Scientist: What surface of the target does the binder cover?

Colleague: A mostly helical face of a Streptomyces WhiB family transcriptional regulator, where arginines, a lysine and a few glutamates surround a patch of leucines. The 89-residue minibinder meets it mainly with its second and third helices. All structures and binding effects here are computed, and would need experiments to confirm them.

Scientist: The target sequence is: MGTTVQHDQRIPFPAPASPTACRRSPRTFDVARGEATDPAAADRIRTAKAACRHCPIAEGCLRWALANPDETPTGVWAATTAGERTLLRSRLARRLGPDWIDALALPAN

The starting binder is: NELSEEEFEAAKKSLSKYFKNEEDLEDFILFFAEDYKSGFTPKAIAEAASFVGKYIFEQPYSDEAELEMAKEFVRVLKEEEEKRRKEQQ

The predicted pose of the binder on its target:
């Protein structure tokens, strides 16, 4: 029983020089979609987002997560929840067109 | 957990001067409603807006304008929550 998950290789996942906070404490970042607005999870979400905002690979992580919705259906990635990522993808598609992942893969100046 | 229609409209009215277009304004409100509900300060919201702004907004604001926008966002939402709490007593 092997399930092979394909992800978008146009935007590779970044390779940090050292383990990030989410790799050291993964349960803090494991936030279900319904949990994102639950007051009981608020402190955990705040902690995860704060850690991501100081992460040296935060921008690369965000770009990867946006390009790979099937790999990031839940969880805090780059200080964003699943619902926030859905909004960002919708905005990117409107601003950059249907090929927004290709546009996102190009470096900004 | 989501903003009420009243909260959303109050935030739109209060923040309109900070945005060039309604789409960016609405995206900001929807995106940062969860940060507000999670208890982030205006400074933390402004820092987050700077971080993701290149994906949401066509043109970034100055750091000071961004902080004033975030302060107003939190202020108007707290004011609307106060009104709703009083109406439900």
């Amino acid at each position: 029983m092997g399930t092979t998950v394909q992800h978008d290789q146009r935007i590779p996942f970044p390779a940090p020089a050292s383990p990030t906070a989410c790799r050291r404490s993964p349960r803090t970042f494991d936030v279900a979609r319904g949990e994102a607005t639950d007051p009981a999870a608020a402190d955990r979400i705040r902690t995860a987002k704060a850690a991501c905002r100081h992460c040296p690979i935060a921008e690369g992580c965000l770009r990867w997560a946006l390009a790979n919705p099937d790999e990031t259906p839940t969880g805090v990635w780059a200080a964003t929840t699943a619902g926030e990522r859905t909004l960002l993808r919708s905005r990117l598609a409107r601003r950059l067109g249907p090929d927004w992942i290709d546009a996102l893969a190009l470096p900004a100046n | 957990n989501e903003l009420s229609e009243e909260e959303f409209e109050a935030a739109k009215k209060s923040l309109s001067k900070y945005f060039k277009n309604e789409e960016d304004l609405e995206d900001f409100i929807l995106f940062f409603a969860e940060d507000y509900k999670s208890g982030f300060t205006p400074k933390a919201i402004a820092e987050a807006a700077s971080f993701v702004g290149k994906y949401i907004f066509e043109q970034p604001y100055s750091d000071e304008a961004e902080l004033e926008m975030a302060k107003e966002f939190v202020r108007v939402l707290k004011e609307e929550e106060e009104k709703r709490r009083k109406e439900q007593q």

What does E23S do in the binder's second helix?

Colleague: It scores about level with the start, which remains the working design. Glu23 packs against target Arg91 and Arg94 and forms salt bridges with both, whereas serine only hydrogen-bonds to Arg91. Binder Asn1 also leaves target Thr37. Those particular salt bridges appear dispensable.

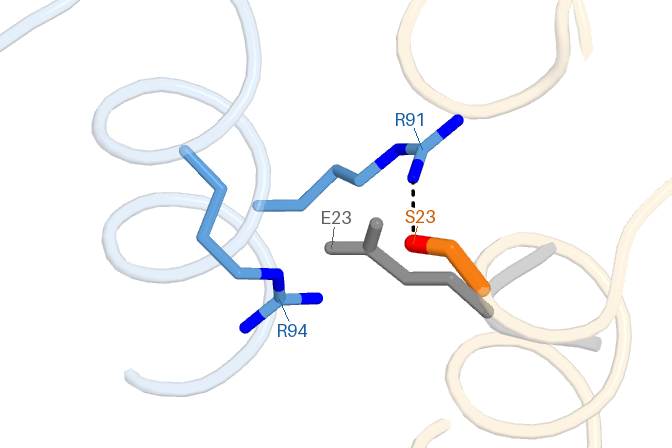
E23S near target Arg91 and Arg94, with the old side chain gray, the new one orange and target residues blue. Each close-up shows one of several predicted models, with close polar atoms joined by dashes; the text goes by what most predictions agree on, which may be fewer bonds.

Scientist: And F31L, further along that helix?

Colleague: Again the prediction is essentially unchanged, so Phe31 stays. Leucine keeps the ring's contacts with target Glu84 and Leu88 and adds Leu87, while binder Ile56 reaches target Leu92. Either hydrophobic side chain seems adequate.

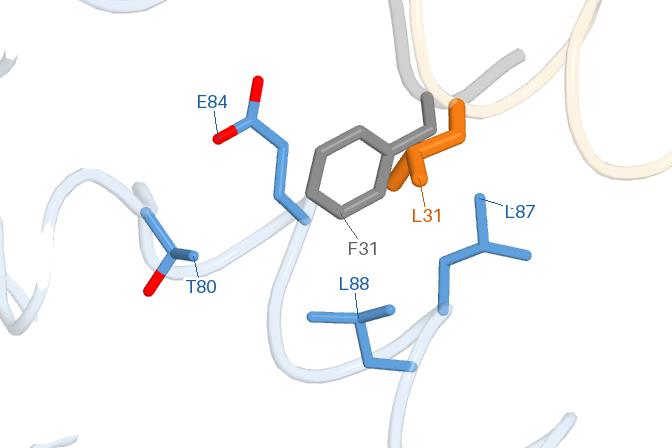
F31L with target Thr80, Glu84, Leu87 and Leu88.

Scientist: What about E23W together with A44Y in the third helix?

Colleague: The pair is a predicted loss. Glu23 had paired with target Arg91 and Arg94, and Ala44 had grazed Arg53, but neither new ring can be placed reliably. Added bulk at either site could be responsible.

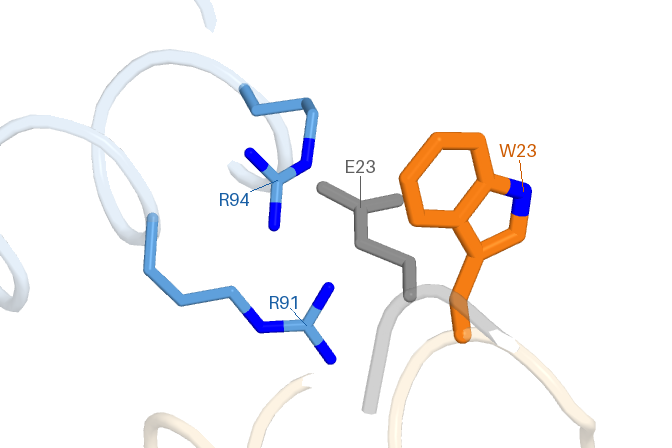
E23W beside target Arg91 and Arg94.

Scientist: How does D35K fare in the second helix?

Colleague: It scores below the working design. Asp35 forms salt bridges with target Lys49 and Arg53, despite lying near Glu84. The lysine's position is uncertain, but reversing the charge plausibly turns those attractions into repulsion.

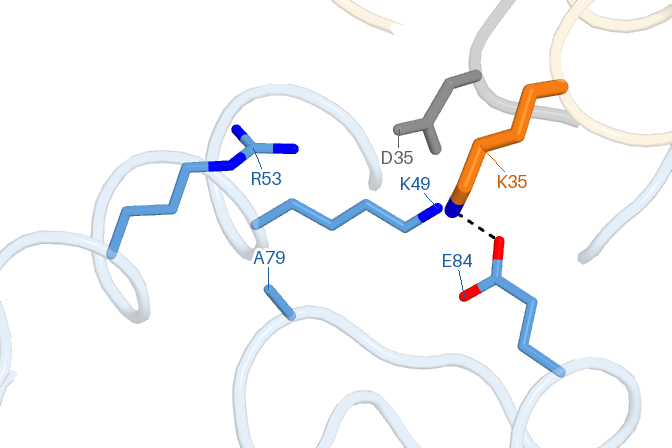
D35K with target Lys49, Arg53, Ala79 and Glu84.

Scientist: What happens with I56L in the third helix?

Colleague: A large predicted gain makes this the working design. Isoleucine touches target Leu88 and has a backbone hydrogen bond to Arg91; leucine instead rests against both Leu87 and Leu88. Branching farther from the backbone may fit this hydrophobic patch better. Binder Tyr55 also gains a hydrogen bond to target Glu59 and a backbone one to Arg95, while binder Asp27 loses its salt bridge to Arg94.

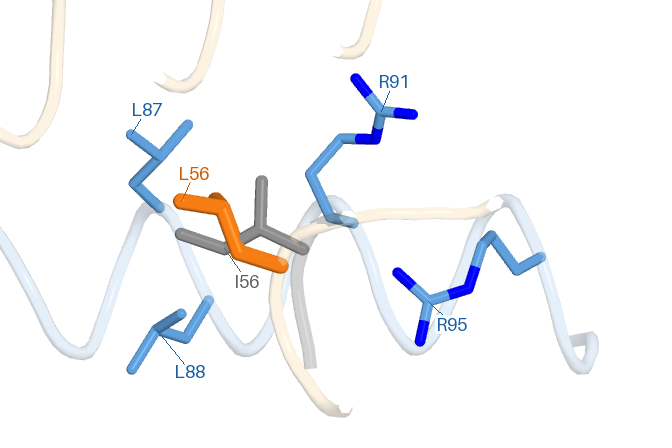
I56L among target Leu87, Leu88, Arg91 and Arg95.

Scientist: On that background, what does F31Y do?

Colleague: The calculation strongly disfavors it. Phe31 now lies against target Glu84, Leu87 and Leu88. Tyrosine has no dependable placement, but its hydroxyl may be costly to bury where nonpolar phenylalanine and leucine were both accepted.

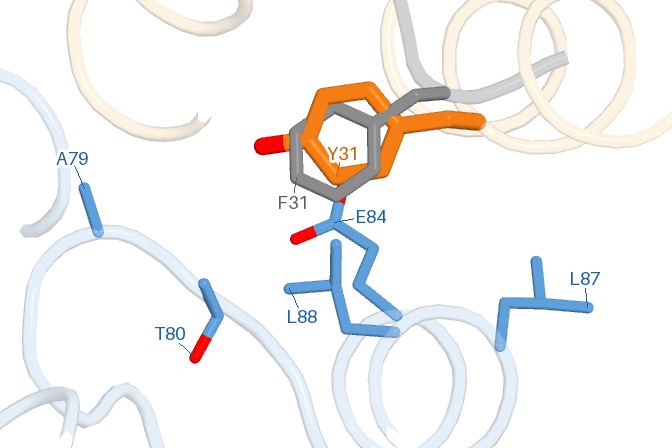
F31Y with target Ala79, Thr80, Glu84, Leu87 and Leu88.

Scientist: Suppose D35K is combined with K54R in the third helix?

Colleague: That step scores far below the working design. Lys54 had a salt bridge to target Glu59 and a backbone hydrogen bond to Arg95, and neither replacement is modelled with confidence. Arginine preserves the charge, so suspicion falls on the already disfavored D35K, though K54R may contribute.

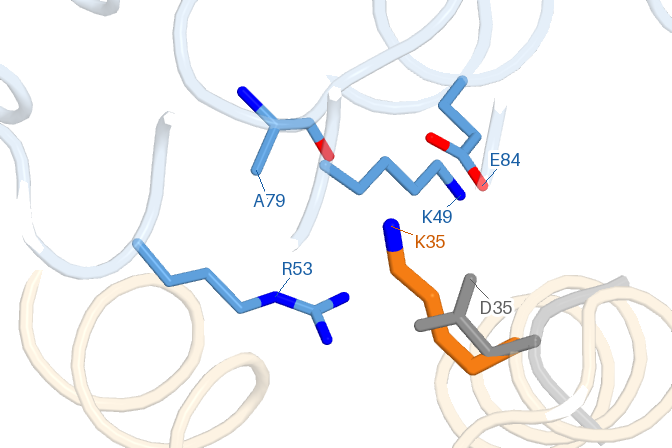
D35K laid onto the earlier design's pose, with target Lys49, Arg53, Ala79 and Glu84.

Scientist: And F40V, in the loop between those helices, with L56A?

Colleague: They bring a large predicted loss. Phe40 had leaned on target Arg46, Lys49 and Arg53, whose long carbon stems offer a ring somewhere to pack, and Leu56 on Leu87 and Leu88. The new geometry is unclear. Both smaller residues probably surrender packing, but their effects cannot be separated.

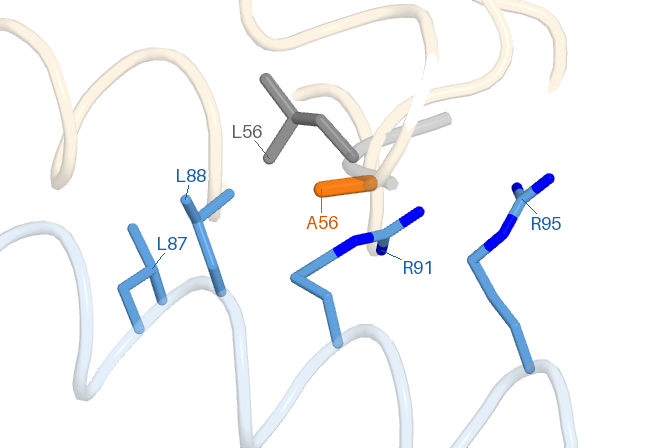
L56A near target Leu87, Leu88, Arg91 and Arg95.

Scientist: What about L56F alone?

Colleague: It is disfavored. Phenylalanine keeps target Leu88 and adds packing and a backbone hydrogen bond with Arg91, but misses Leu87, as isoleucine did. This suggests that fitting against both leucines matters more than size.

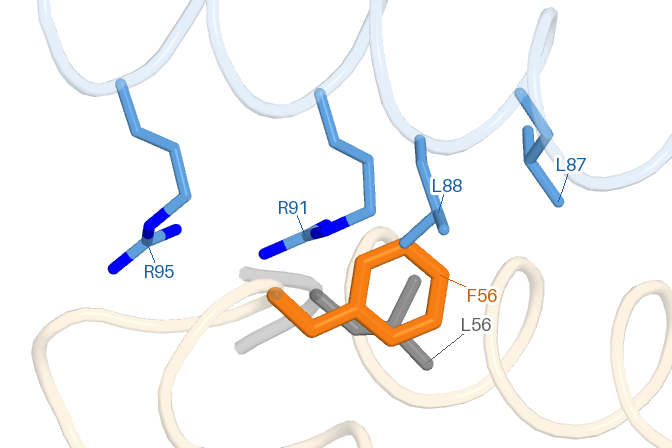
L56F near target Leu87, Leu88, Arg91 and Arg95.

Scientist: How do Y55D and L56D do together?

Colleague: They score far below the working design. Besides its hydrogen bonds, Tyr55 had contacted target Leu62, Arg63, Leu66, Leu92 and Leu104, while Leu56 covered Leu87 and Leu88. Neither aspartate settles into a trustworthy position. Short, charged side chains presumably suit this oily surface poorly, even with arginines nearby.

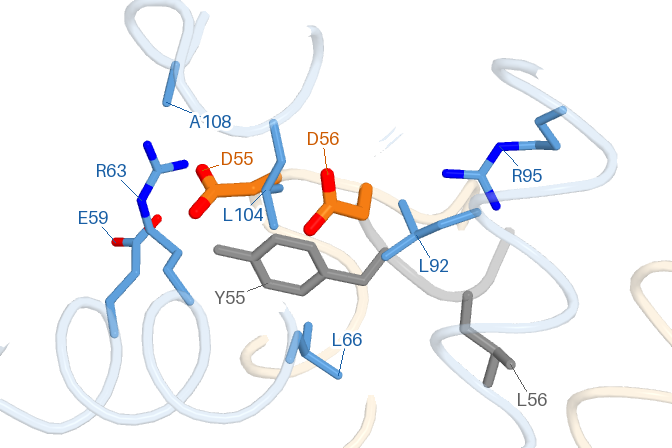
Y55D and L56D laid onto the earlier design's pose, with target residues including Glu59, Leu66, Leu92 and Leu104.

Scientist: Back in the second helix, what does D24M give?

Colleague: The predicted loss is large. Asp24 forms a salt bridge with target Arg91, which neutral methionine cannot replace, and the new side chain's location is unresolved. This charge pair seems more important than those of binder Glu23.

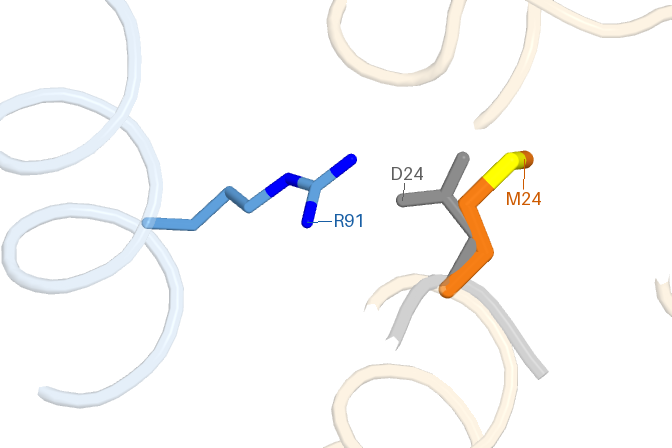
D24M beside target Arg91.

Scientist: What about A44E with A48G, both in the third helix?

Colleague: The calculation favors the pair, and both enter the working design. Each alanine only brushed target Arg53. Gly48 still does, while Glu44 forms a salt bridge with Arg46. Binder Phe51 gains contact with target Ala79, and binder Val52 with Leu88. In exchange, binder Asp35 loses its bridge to Arg53, and binder Ser38 its backbone hydrogen bond to Arg46. The new charge pair may help, but neither mutation is tested alone.

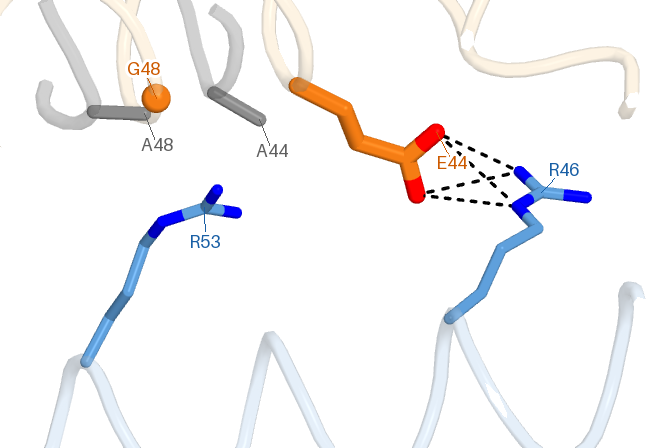
A44E and A48G with target Arg46 and Arg53.

Scientist: And E2L in the opening loop, with F51K in the third helix?

Colleague: This scores above the working design and replaces it. Glu2 had no stable partner, whereas Leu2 rests on target Thr37. Phe51 had covered target Ala58, Leu62, Ala78 and Ala79, yet lysine merely skims Leu62. Binder Glu34 leaves Thr37, gaining packing with target Thr81 and a salt bridge to Lys49. With so much packing lost, the contacts do not clearly explain the gain.

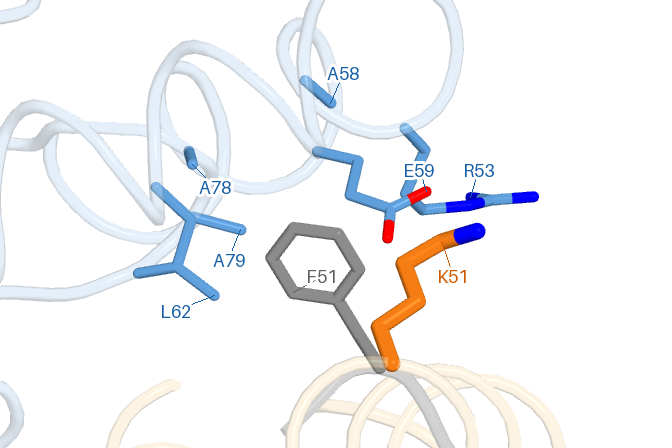
F51K with target Arg53, Ala58, Glu59, Leu62, Ala78 and Ala79.

Scientist: What follows from E47K and V52A in the third helix?

Colleague: That step is strongly disfavored. Glu47 had no lasting contact, and lysine only just reaches target Arg53 and His54. Alanine gives up Val52's contact with target Leu88, and binder Leu56 slips off Leu87. Looser hydrophobic packing, positive charge near Arg53, or both could explain it.

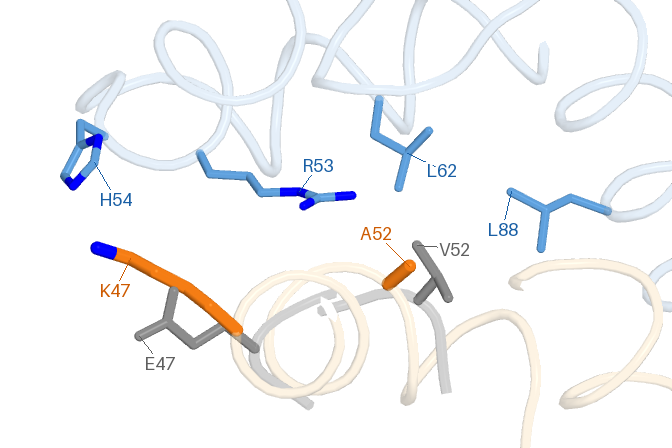
V52A and E47K with target Arg53, His54, Leu62 and Leu88.

Scientist: How about E23P with E47D?

Colleague: The result is a predicted loss. Proline drops Glu23's salt bridge to target Arg94, while neither acid at position 47 steadily engages the target. Since serine was tolerated at 23 earlier, proline may be disturbing the helix, although aspartate is also a poorer helix former than glutamate.

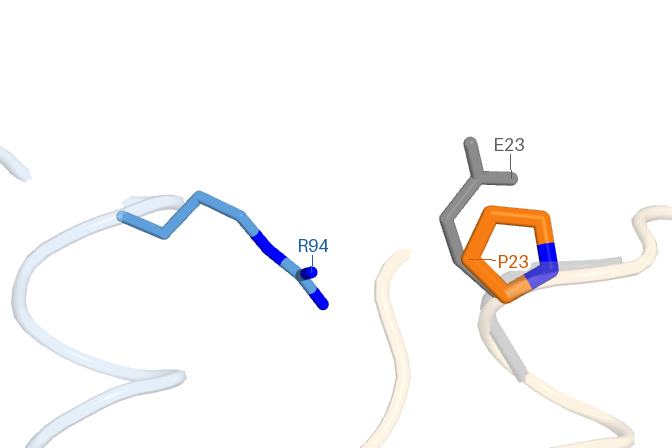
E23P beside target Arg94.

Scientist: What does S38L do in the second helix?

Colleague: It yields a predicted gain and is kept. Serine scarcely reached target Ala42, Ile45 and Arg46. Leucine nestles against Ala42, Ile45 and Lys49, with a backbone hydrogen bond to Arg46, apparently covering nonpolar surface that serine left open.

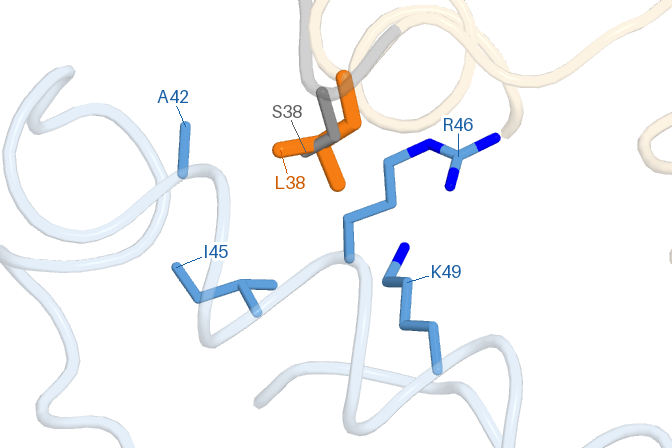
S38L with target Ala42, Ile45, Arg46 and Lys49.

Scientist: Which design is best overall?

Colleague: The one carrying E2L, S38L, A44E, A48G, F51K and I56L. It scores far above the start, and its interface is confidently predicted.

Its sequence is: NLLSEEEFEAAKKSLSKYFKNEEDLEDFILFFAEDYKLGFTPKEIAEGASKVGKYLFEQPYSDEAELEMAKEFVRVLKEEEEKRRKEQQ

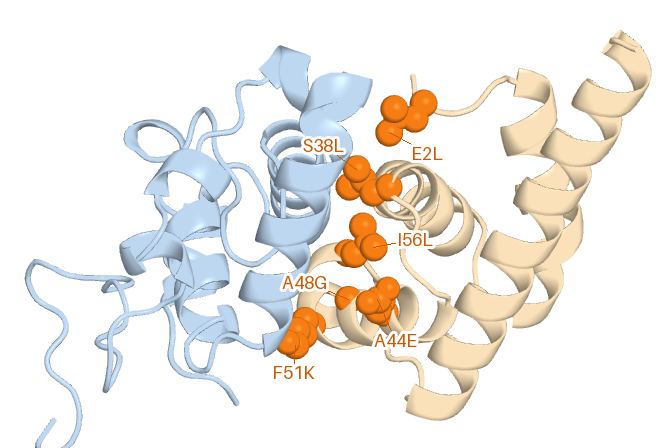
The final complex, with the target pale blue, the binder pale orange and side chains that differ from the start as orange spheres.

Scientist: So what does this target want from a binder?

Colleague: The predictions favor close hydrophobic packing bordered by acids. On the binder, that means leucine at 56 and phenylalanine or leucine at 31 against target Leu87 and Leu88, with Tyr55 across the neighboring leucines. Binder Leu38 and Phe40 cover the target helix bearing Ile45, Arg46 and Lys49. Binder Asp24 is favored opposite target Arg91, and Asp35 opposite Lys49 and Arg53. Binder Glu44 with Gly48, and Leu2 with Lys51, are supported only as pairs.

The calculation disfavors methionine at 24, tyrosine at 31, a positive charge at 35, and isoleucine or phenylalanine at 56. Less directly, the paired steps argue against shrinking the hydrophobic residues at 40, 52 and 56, placing acids at 55 and 56, or putting proline at 23 or bulky rings at 23 and 44.